# Reading an antibody interface on a DUF448 domain-containing protein

The surface this antibody covers is made of a helix, the strands and loops beside it, and a stretch near the end of the chain. It belongs to a bacterial DUF448 domain-containing protein, and the binder is an Fv, a pair of heavy and light variable domains.

Target sequence: MANLKKILRTCIFCKGKFEQKELLRLKCKDKKLSLYDNLGRSFYVCEACILKFQTMNEKDYKKYEKPLCKECKNKDEYVIQLKEILTDVRYSKSL

Starting antibody: VH: QVQLVQSGAEVKKPGASVKVSCKAFGYTFTSYAIHWVRQAPGQGLEWVGWIEPHFGIINYAQKFQGRVTMTRDTSISTAYMELSRLRSDDTAVYYCARRVGLDFILGIWGQGTMVTVSS VL: DIQMTQSPSSVSASVGDRVTIACRASESISKALNWYQQRPGKAPQLLIYAASNLLSGVPSRFSGSGSGTDFTLTINSLQPEDFATYYCQQAYDVTFTFGGGTKLEIK

A model of the two together, with the target as the first chain:
Amino acid sequence: MANLKKILRTCIFCKGKFEQKELLRLKCKDKKLSLYDNLGRSFYVCEACILKFQTMNEKDYKKYEKPLCKECKNKDEYVIQLKEILTDVRYSKSL
Amino acid sequence: QVQLVQSGAEVKKPGASVKVSCKAFGYTFTSYAIHWVRQAPGQGLEWVGWIEPHFGIINYAQKFQGRVTMTRDTSISTAYMELSRLRSDDTAVYYCARRVGLDFILGIWGQGTMVTVSS
Amino acid sequence: DIQMTQSPSSVSASVGDRVTIACRASESISKALNWYQQRPGKAPQLLIYAASNLLSGVPSRFSGSGSGTDFTLTINSLQPEDFATYYCQQAYDVTFTFGGGTKLEIK
Repeated sequence: MANLKKILRTCIFCKGKFEQKELLRLKCKDKKLSLYDNLGRSFYVCEACILKFQTMNEKDYKKYEKPLCKECKNKDEYVIQLKEILTDVRYSKSL
Repeated sequence: QVQLVQSGAEVKKPGASVKVSCKAFGYTFTSYAIHWVRQAPGQGLEWVGWIEPHFGIINYAQKFQGRVTMTRDTSISTAYMELSRLRSDDTAVYYCARRVGLDFILGIWGQGTMVTVSS
Repeated sequence: DIQMTQSPSSVSASVGDRVTIACRASESISKALNWYQQRPGKAPQLLIYAASNLLSGVPSRFSGSGSGTDFTLTINSLQPEDFATYYCQQAYDVTFTFGGGTKLEIK
């Protein structure tokens, strides 16, 4: 068997380190948030931050906007885009 | 290999509390929420809630709000569920479970802990 | 919380039969529905996720369909090992909800 190396990445929200396979992998494509498509720079969000986002009051969603704007180097309604992506993930093929 | 191992069976009297443990093996404990699901004898599955161990965030089913407390100790990769003011209809097998991926599929289950509440 | 209603609560059938189990959500959950099989004395095991996707290793006689509020699990050509209780579970929001279960009894 090949020697398996743990690949650690940082969550953009909490700065925690997690194995890459445990993280949601995102990118900015044409200044819009999207799932990573194997091209270019990507960034990561951990389950803990996803669950925190999905259980917090909508008025508090702005706390997530700044890190997304930083990663996309743009200002947009990225929290809304993240909400849409998280809904779509639930219909994805087997993980 | 990923595994959840629960504490042993408990017998309690009405009005008491019970605390069930769930120790995680084979993965990074703080990366996945731990869910608690119970099943009374001859009855269906009932979701009790989850704890997200990185931040300690909890989410309880409305039926159990006010009686259930979920905690964790990340130093020993262990989640806990405590149910207070026990009644005879709390008699059930209590399972802990973990999701498989980023969706809400519970594919990894502990062996279950029988809690019996009798006078 | 989203309520999940399963029907029938039990069904008795013979080997070789086709069995259909229904699950209804109290509000739209799109395709975010999972099916579990539970054998007596065992923890539940996933069969189908996202309404229609079979988990690897699940026999092809199992199929799932539906979207929105109405979902079905179908077992074609029932086998003796399919004796179990089946549960649906919504995966739409962070409050997990199970259906009441359907006990499949083989005549």

All structures and binding effects here are inferred by computation, and none has been measured. Numbering is sequential along each chain, with antibody residues marked heavy or light. Each candidate is compared with the template, the best design so far.

## The heavy chain at the target helix

To begin simply, what does heavy p.Tyr32His do to affinity? It is predicted to raise it, and this candidate becomes the template. The CDR-H1 tyrosine rests against target Glu22, whereas histidine touches target Glu47 and hydrogen-bonds to it. Giving that acidic helix residue another polar partner probably explains the gain.

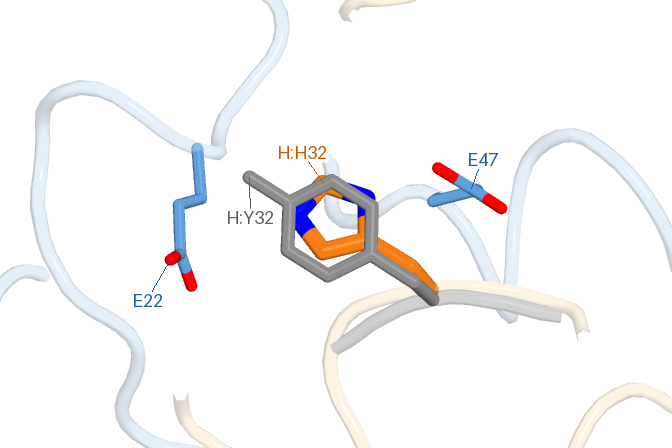
Heavy p.Tyr32His, with the old side chain in gray, the new one in orange, and target Glu22 and Glu47 in blue. Here and below, any dashes link polar atoms that lie close in one sampled model; the text goes by what most predictions agree on, which may be fewer bonds.

What does heavy p.Trp50Met do to the interaction? It loosens it greatly in the model, so tryptophan stays. This CDR-H2 ring covers target Leu51 and Thr55, and with methionine the complex cannot be placed reliably. A thin, flexible chain seems a poor substitute for a broad, rigid face.

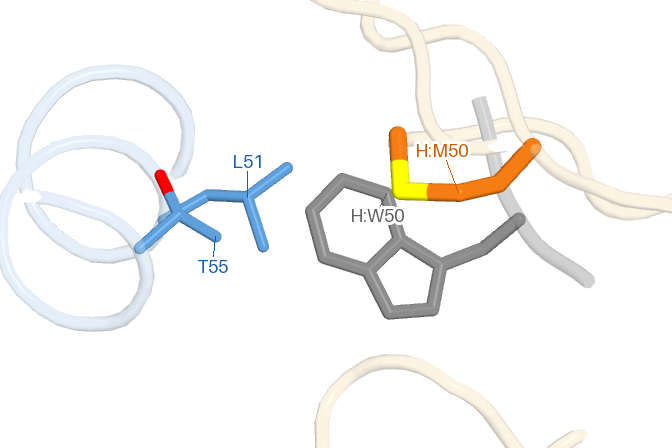
Heavy p.Trp50Met beside target Leu51 and Thr55.

## The second CDR of each chain

How would you characterise binding after light p.Asn53His? It is predicted to be about the same, and the template stands. The CDR-L2 asparagine only grazes target Ser92, and histidine finds no lasting partner. Heavy Val100 gains contact with target Leu95, without evident benefit.

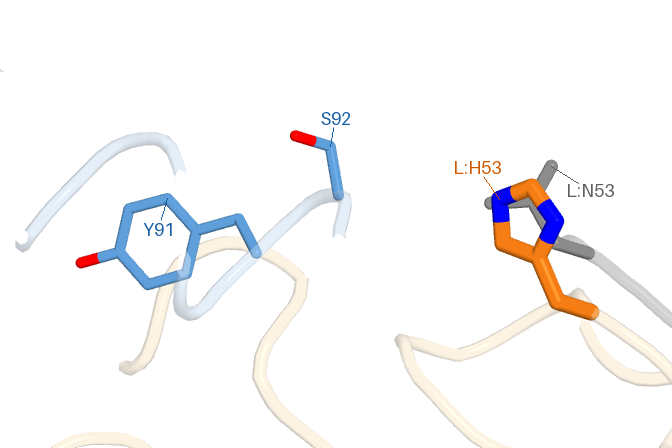
Light p.Asn53His near target Tyr91 and Ser92.

Is heavy p.Phe55Tyr a gain, a loss or neutral? It is a predicted loss, and is set aside. In CDR-H2, phenylalanine lies against target Cys14, Ala48, Cys49 and Lys52, and tyrosine keeps all but Cys14. Its hydroxyl may be awkward to accommodate on this largely nonpolar patch.

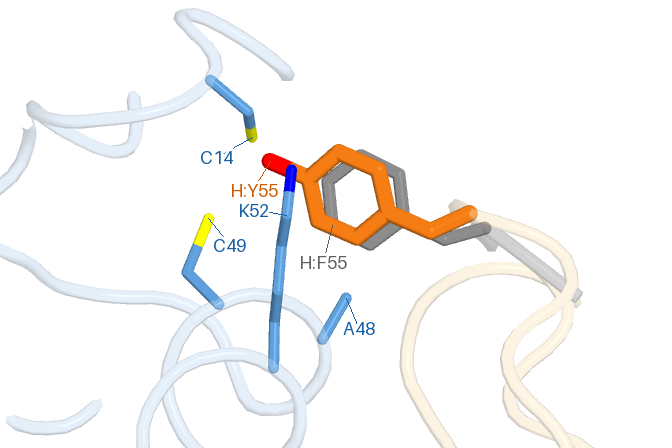
Heavy p.Phe55Tyr with target Cys14, Ala48, Cys49 and Lys52.

What does a mutation as modest as heavy p.Ile57Leu do to affinity? It raises predicted affinity and joins the template. Both isomers lean on target Lys52 from CDR-H2, so the contacts alone do not explain the result. Leucine branches farther from the backbone and may fit more comfortably.

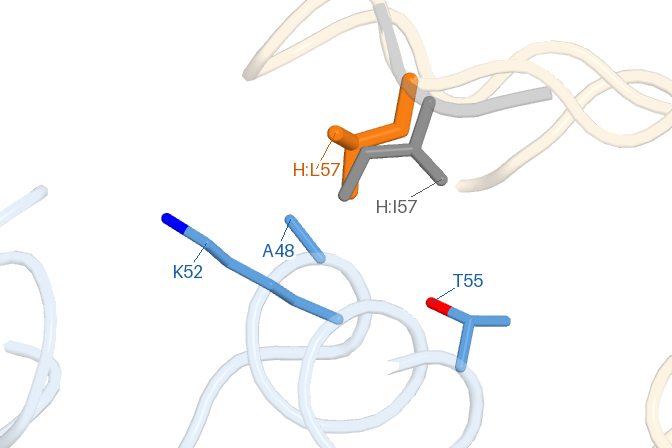
Heavy p.Ile57Leu near target Ala48, Lys52 and Thr55.

Can you say what heavy p.Phe55Gly does to the interaction? It loosens the modelled interaction, so phenylalanine remains. Glycine gives up the ring's contacts with target Cys14, Ala48, Cys49 and Lys52, and heavy Asp103 no longer rests against target Arg90. Together with the tyrosine result, this suggests that the patch prefers nonpolar bulk.

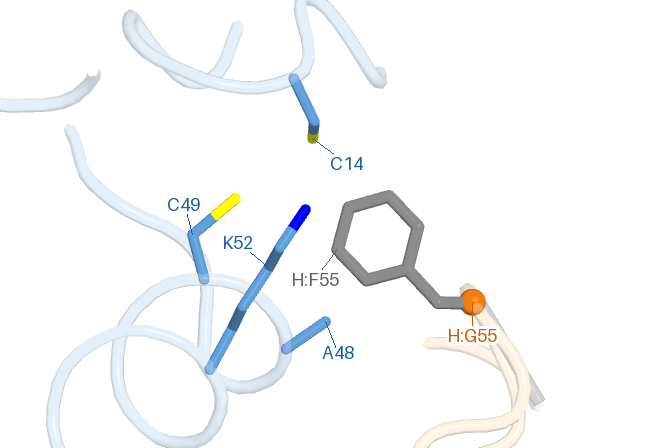
Heavy p.Phe55Gly with target Cys14, Ala48, Cys49 and Lys52.

## Around the target's tail

How does binding fare with light p.Tyr49Trp? It is computed to be essentially unchanged, and the mutation is dropped. This framework tyrosine touches target Lys93 and Leu95, while tryptophan meets target Arg90 and Tyr91. The larger ring apparently trades one set of contacts for another of similar worth.

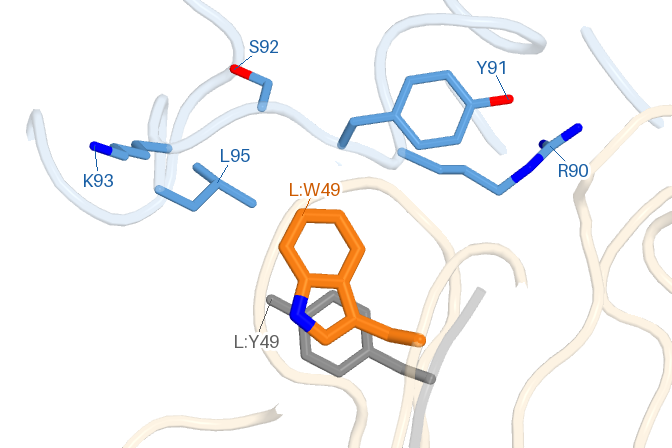
Light p.Tyr49Trp alongside target Arg90, Tyr91, Lys93 and Leu95.

Would you label heavy p.Asp103Glu gain, loss or neutral? Neutral is the prediction, so aspartate stays. From CDR-H3, it touches target Arg90 and hydrogen-bonds to that residue's backbone and to target Ser94. The longer glutamate loses those bonds but contacts target Arg90 and Lys93, while light Tyr49 gains a hydrogen bond to the backbone of target Leu95. These changes may cancel.

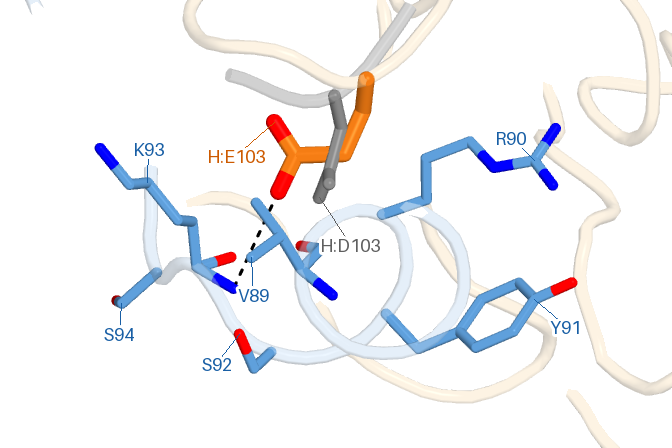
Heavy p.Asp103Glu beside target Arg90, Lys93 and Ser94.

What does light p.Tyr49Leu do to affinity? It leaves predicted affinity about level, and the template is kept. Leucine abandons target Lys93 and Leu95 and merely brushes target Ser94, while heavy Phe104 loses target Leu51. With both leucine and tryptophan tolerated, this template seems to depend little on the tyrosine.

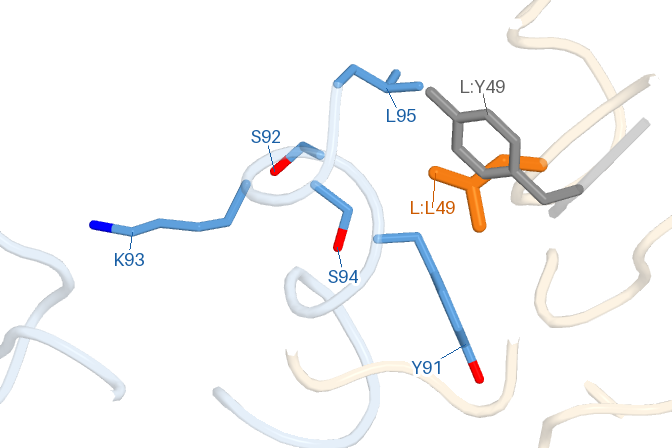
Light p.Tyr49Leu near target Lys93, Ser94 and Leu95.

What happens to the interaction with heavy p.Phe104Pro? It tightens in the model, and proline is carried forward. Phenylalanine spans target Leu51 and Arg90, whereas proline sits against target Val89 and Tyr91. Heavy Leu102 gains target Glu22, and heavy Asp103 exchanges its packing against target Arg90 for a hydrogen bond to the backbone of target Ser92. Heavy His32 and Arg99 lose their packing against target Glu47. Proline restricts the backbone, so the benefit may come from reshaping CDR-H3 as a whole.

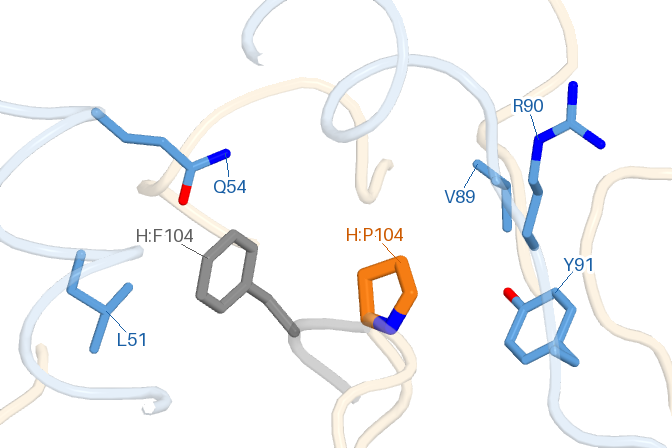
Heavy p.Phe104Pro with target Leu51, Val89, Arg90 and Tyr91.

How should we describe binding with light p.Ala32Phe? It is predicted to change little, so alanine stays. In CDR-L1, alanine skims target Val89, while phenylalanine reaches target Thr87, Asp88, Arg90 and Tyr91. The backbones of light Ala91 and Tyr92 gain hydrogen bonds to target Arg90, and heavy Pro104 swaps target Val89 for Arg90. A busier interface need not be a better one.

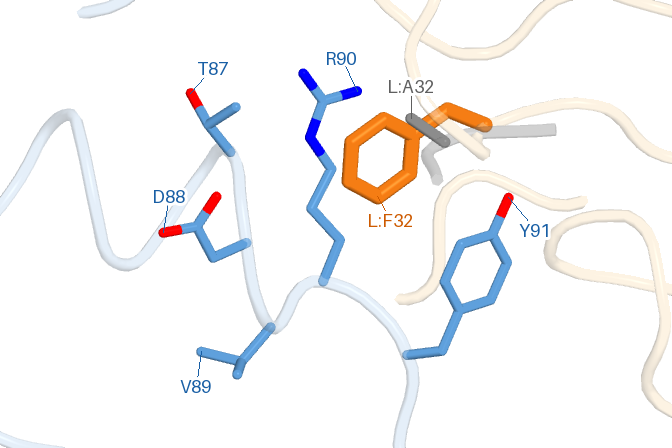
Light p.Ala32Phe beside the target stretch from Thr87 to Tyr91.

Does light p.Ser56Asn count as gain, loss or neutral? It is computed to be neutral and is not retained. Asparagine turns a glancing CDR-L2 contact with target Leu95 into closer packing and a hydrogen bond to its backbone. However, heavy Arg99 loses its salt bridge to target Glu47, possibly offsetting this.

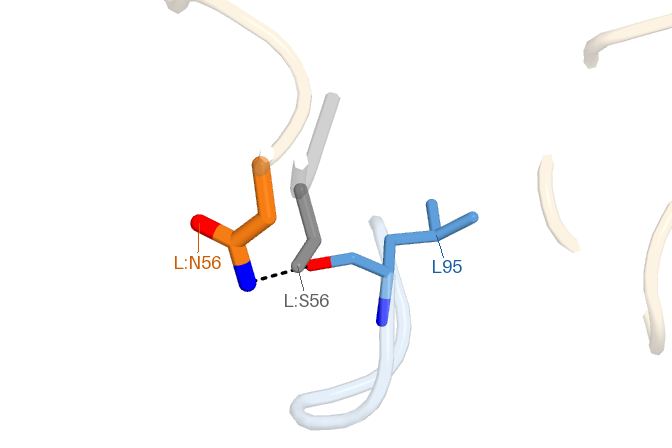
Light p.Ser56Asn next to target Leu95.

What does light p.Tyr92Glu do to affinity? Predicted affinity hardly moves, and the template stands. The CDR-L3 tyrosine touches target Thr87, whereas glutamate has no stable partner, and heavy Leu102 loses target Glu22. Both lost contacts appear dispensable here.

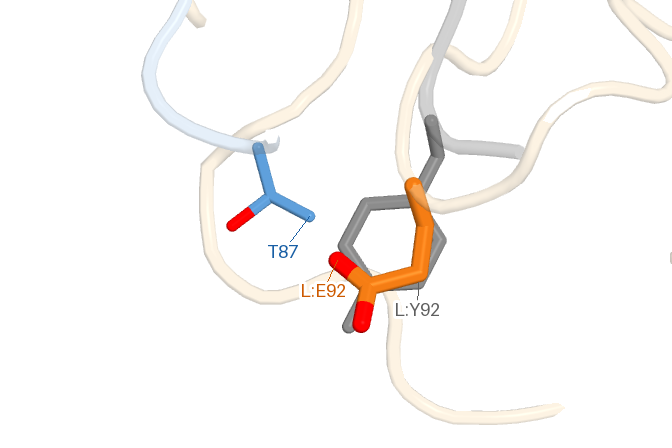
Light p.Tyr92Glu near target Thr87.

## The target's glutamates and terminal leucine

What does heavy p.Ser31Lys do to the interaction? It loosens the modelled interaction greatly, so serine remains. The CDR-H1 serine lies against target Glu22, while lysine forms a salt bridge with it and touches target Phe18. Meanwhile, heavy His54 loses target Phe18, and heavy Arg99 loses its bridge to target Glu47. The long side chain may disrupt more than it adds.

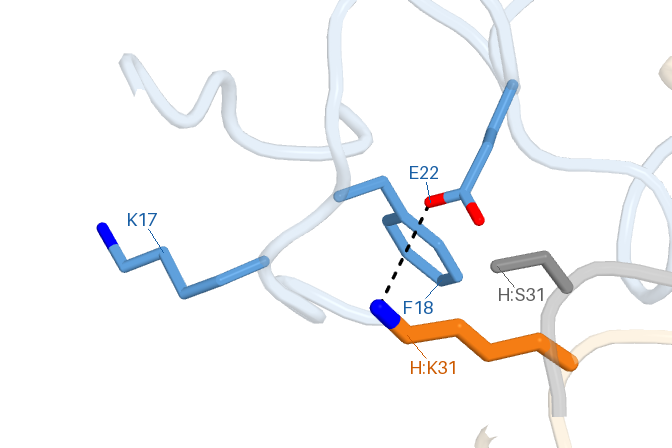
Heavy p.Ser31Lys with target Lys17, Phe18 and Glu22.

How would you characterise binding with light p.Leu55Gln? It is much the same by prediction, and leucine is kept. Glutamine gives up this CDR-L2 position's contact with target Leu95. Since other antibody residues also cover that leucine in the template, the contact may be redundant.

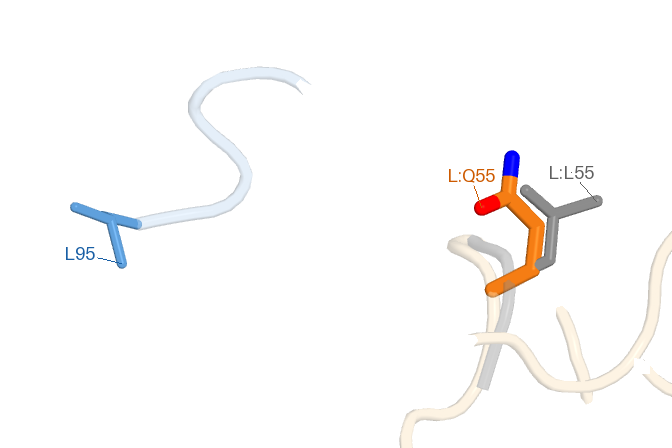
Light p.Leu55Gln beside target Leu95.

## The start of the target helix

Is heavy p.Arg99Asn a gain, a loss or neutral? It is a predicted loss, so arginine stays. Its salt bridge from CDR-H3 to target Glu47 becomes a hydrogen bond, and heavy Pro104 loses target Val89. Charge and reach probably both matter, although the bridge also vanishes with light p.Ser56Asn at no net cost.

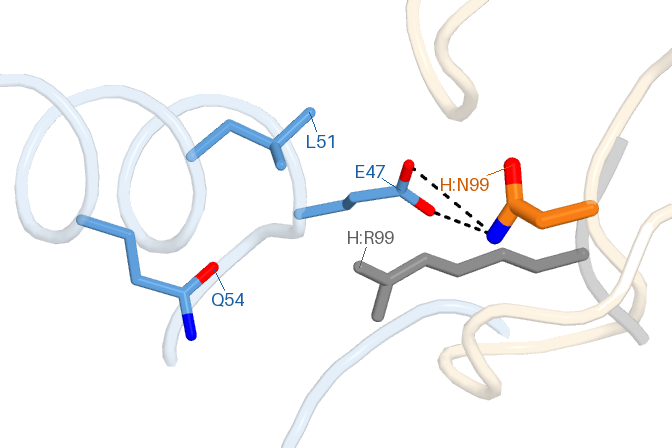
Heavy p.Arg99Asn with target Glu47, Leu51 and Gln54.

What does heavy p.Glu52Asn do to affinity? It sharply reduces predicted affinity and is discarded. The CDR-H2 glutamate lies along target Ala48 and Leu51. Asparagine keeps the former and hydrogen-bonds to its backbone, but loses the latter, while heavy Ser31 gains target Phe18. Glutamate's length may be worth more than the new bond.

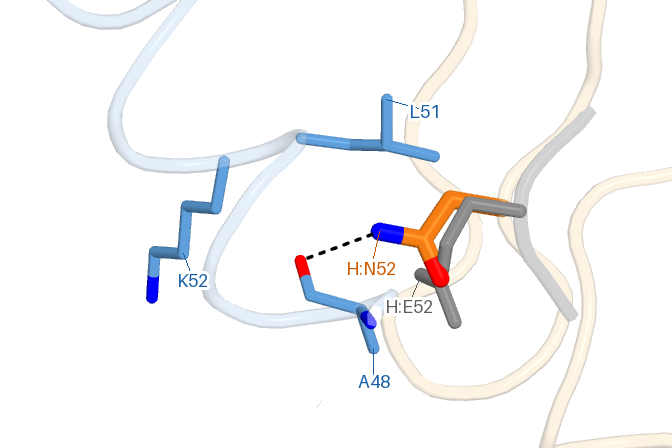
Heavy p.Glu52Asn near target Ala48, Leu51 and Lys52.

What becomes of the interaction with heavy p.Ala33Tyr? It is predicted to loosen severely, so alanine remains. This CDR-H1 residue hydrogen-bonds to target Glu47 through its own backbone. Tyrosine yields no trustworthy arrangement of the complex, perhaps because a large ring prevents such a close approach.

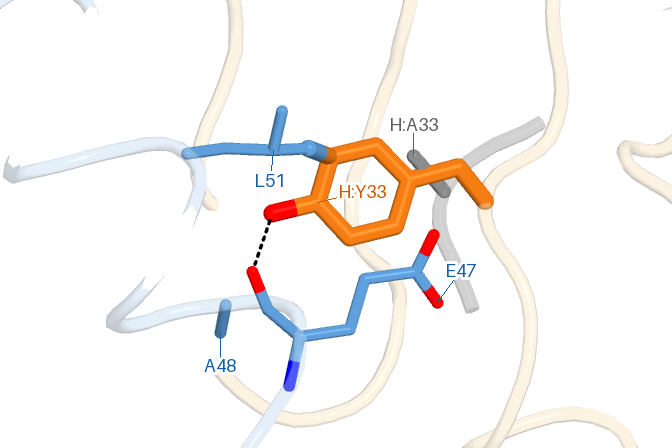
Heavy p.Ala33Tyr with target Glu47, Ala48 and Leu51.

## The whole interface

The best design carries heavy p.Tyr32His + p.Ile57Leu + p.Phe104Pro, with the light chain unchanged. It is predicted to bind far better than the starting antibody, and its interface is modelled with confidence.

Final antibody: VH: QVQLVQSGAEVKKPGASVKVSCKAFGYTFTSHAIHWVRQAPGQGLEWVGWIEPHFGLINYAQKFQGRVTMTRDTSISTAYMELSRLRSDDTAVYYCARRVGLDPILGIWGQGTMVTVSS VL: DIQMTQSPSSVSASVGDRVTIACRASESISKALNWYQQRPGKAPQLLIYAASNLLSGVPSRFSGSGSGTDFTLTINSLQPEDFATYYCQQAYDVTFTFGGGTKLEIK

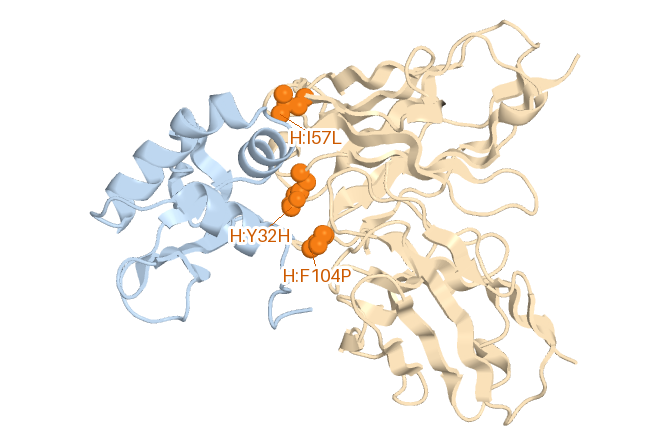
The final complex, with the target in pale blue, the antibody in pale orange, and side chains that differ from the start as orange spheres.

So what does this target want from a binder? The predictions favor an interface carried mainly by the heavy chain. Around target Glu47, they favor hydrogen bonding from heavy His32, a long, positive side chain at heavy 99, and small residues at heavy 31 and 33. Along the helix, they favor the broad ring of heavy Trp50, the reach of heavy Glu52, and nonpolar heavy Phe55 and Leu57. Against target Val89 and Tyr91, they prefer compact, rigid heavy Pro104.

The light positions tested tolerate change without predicted benefit. The models argue against adding bulk at heavy 31 or 33, shortening heavy 52 or 99, removing the ring at heavy 50 or 55, and adding a hydroxyl at heavy 55.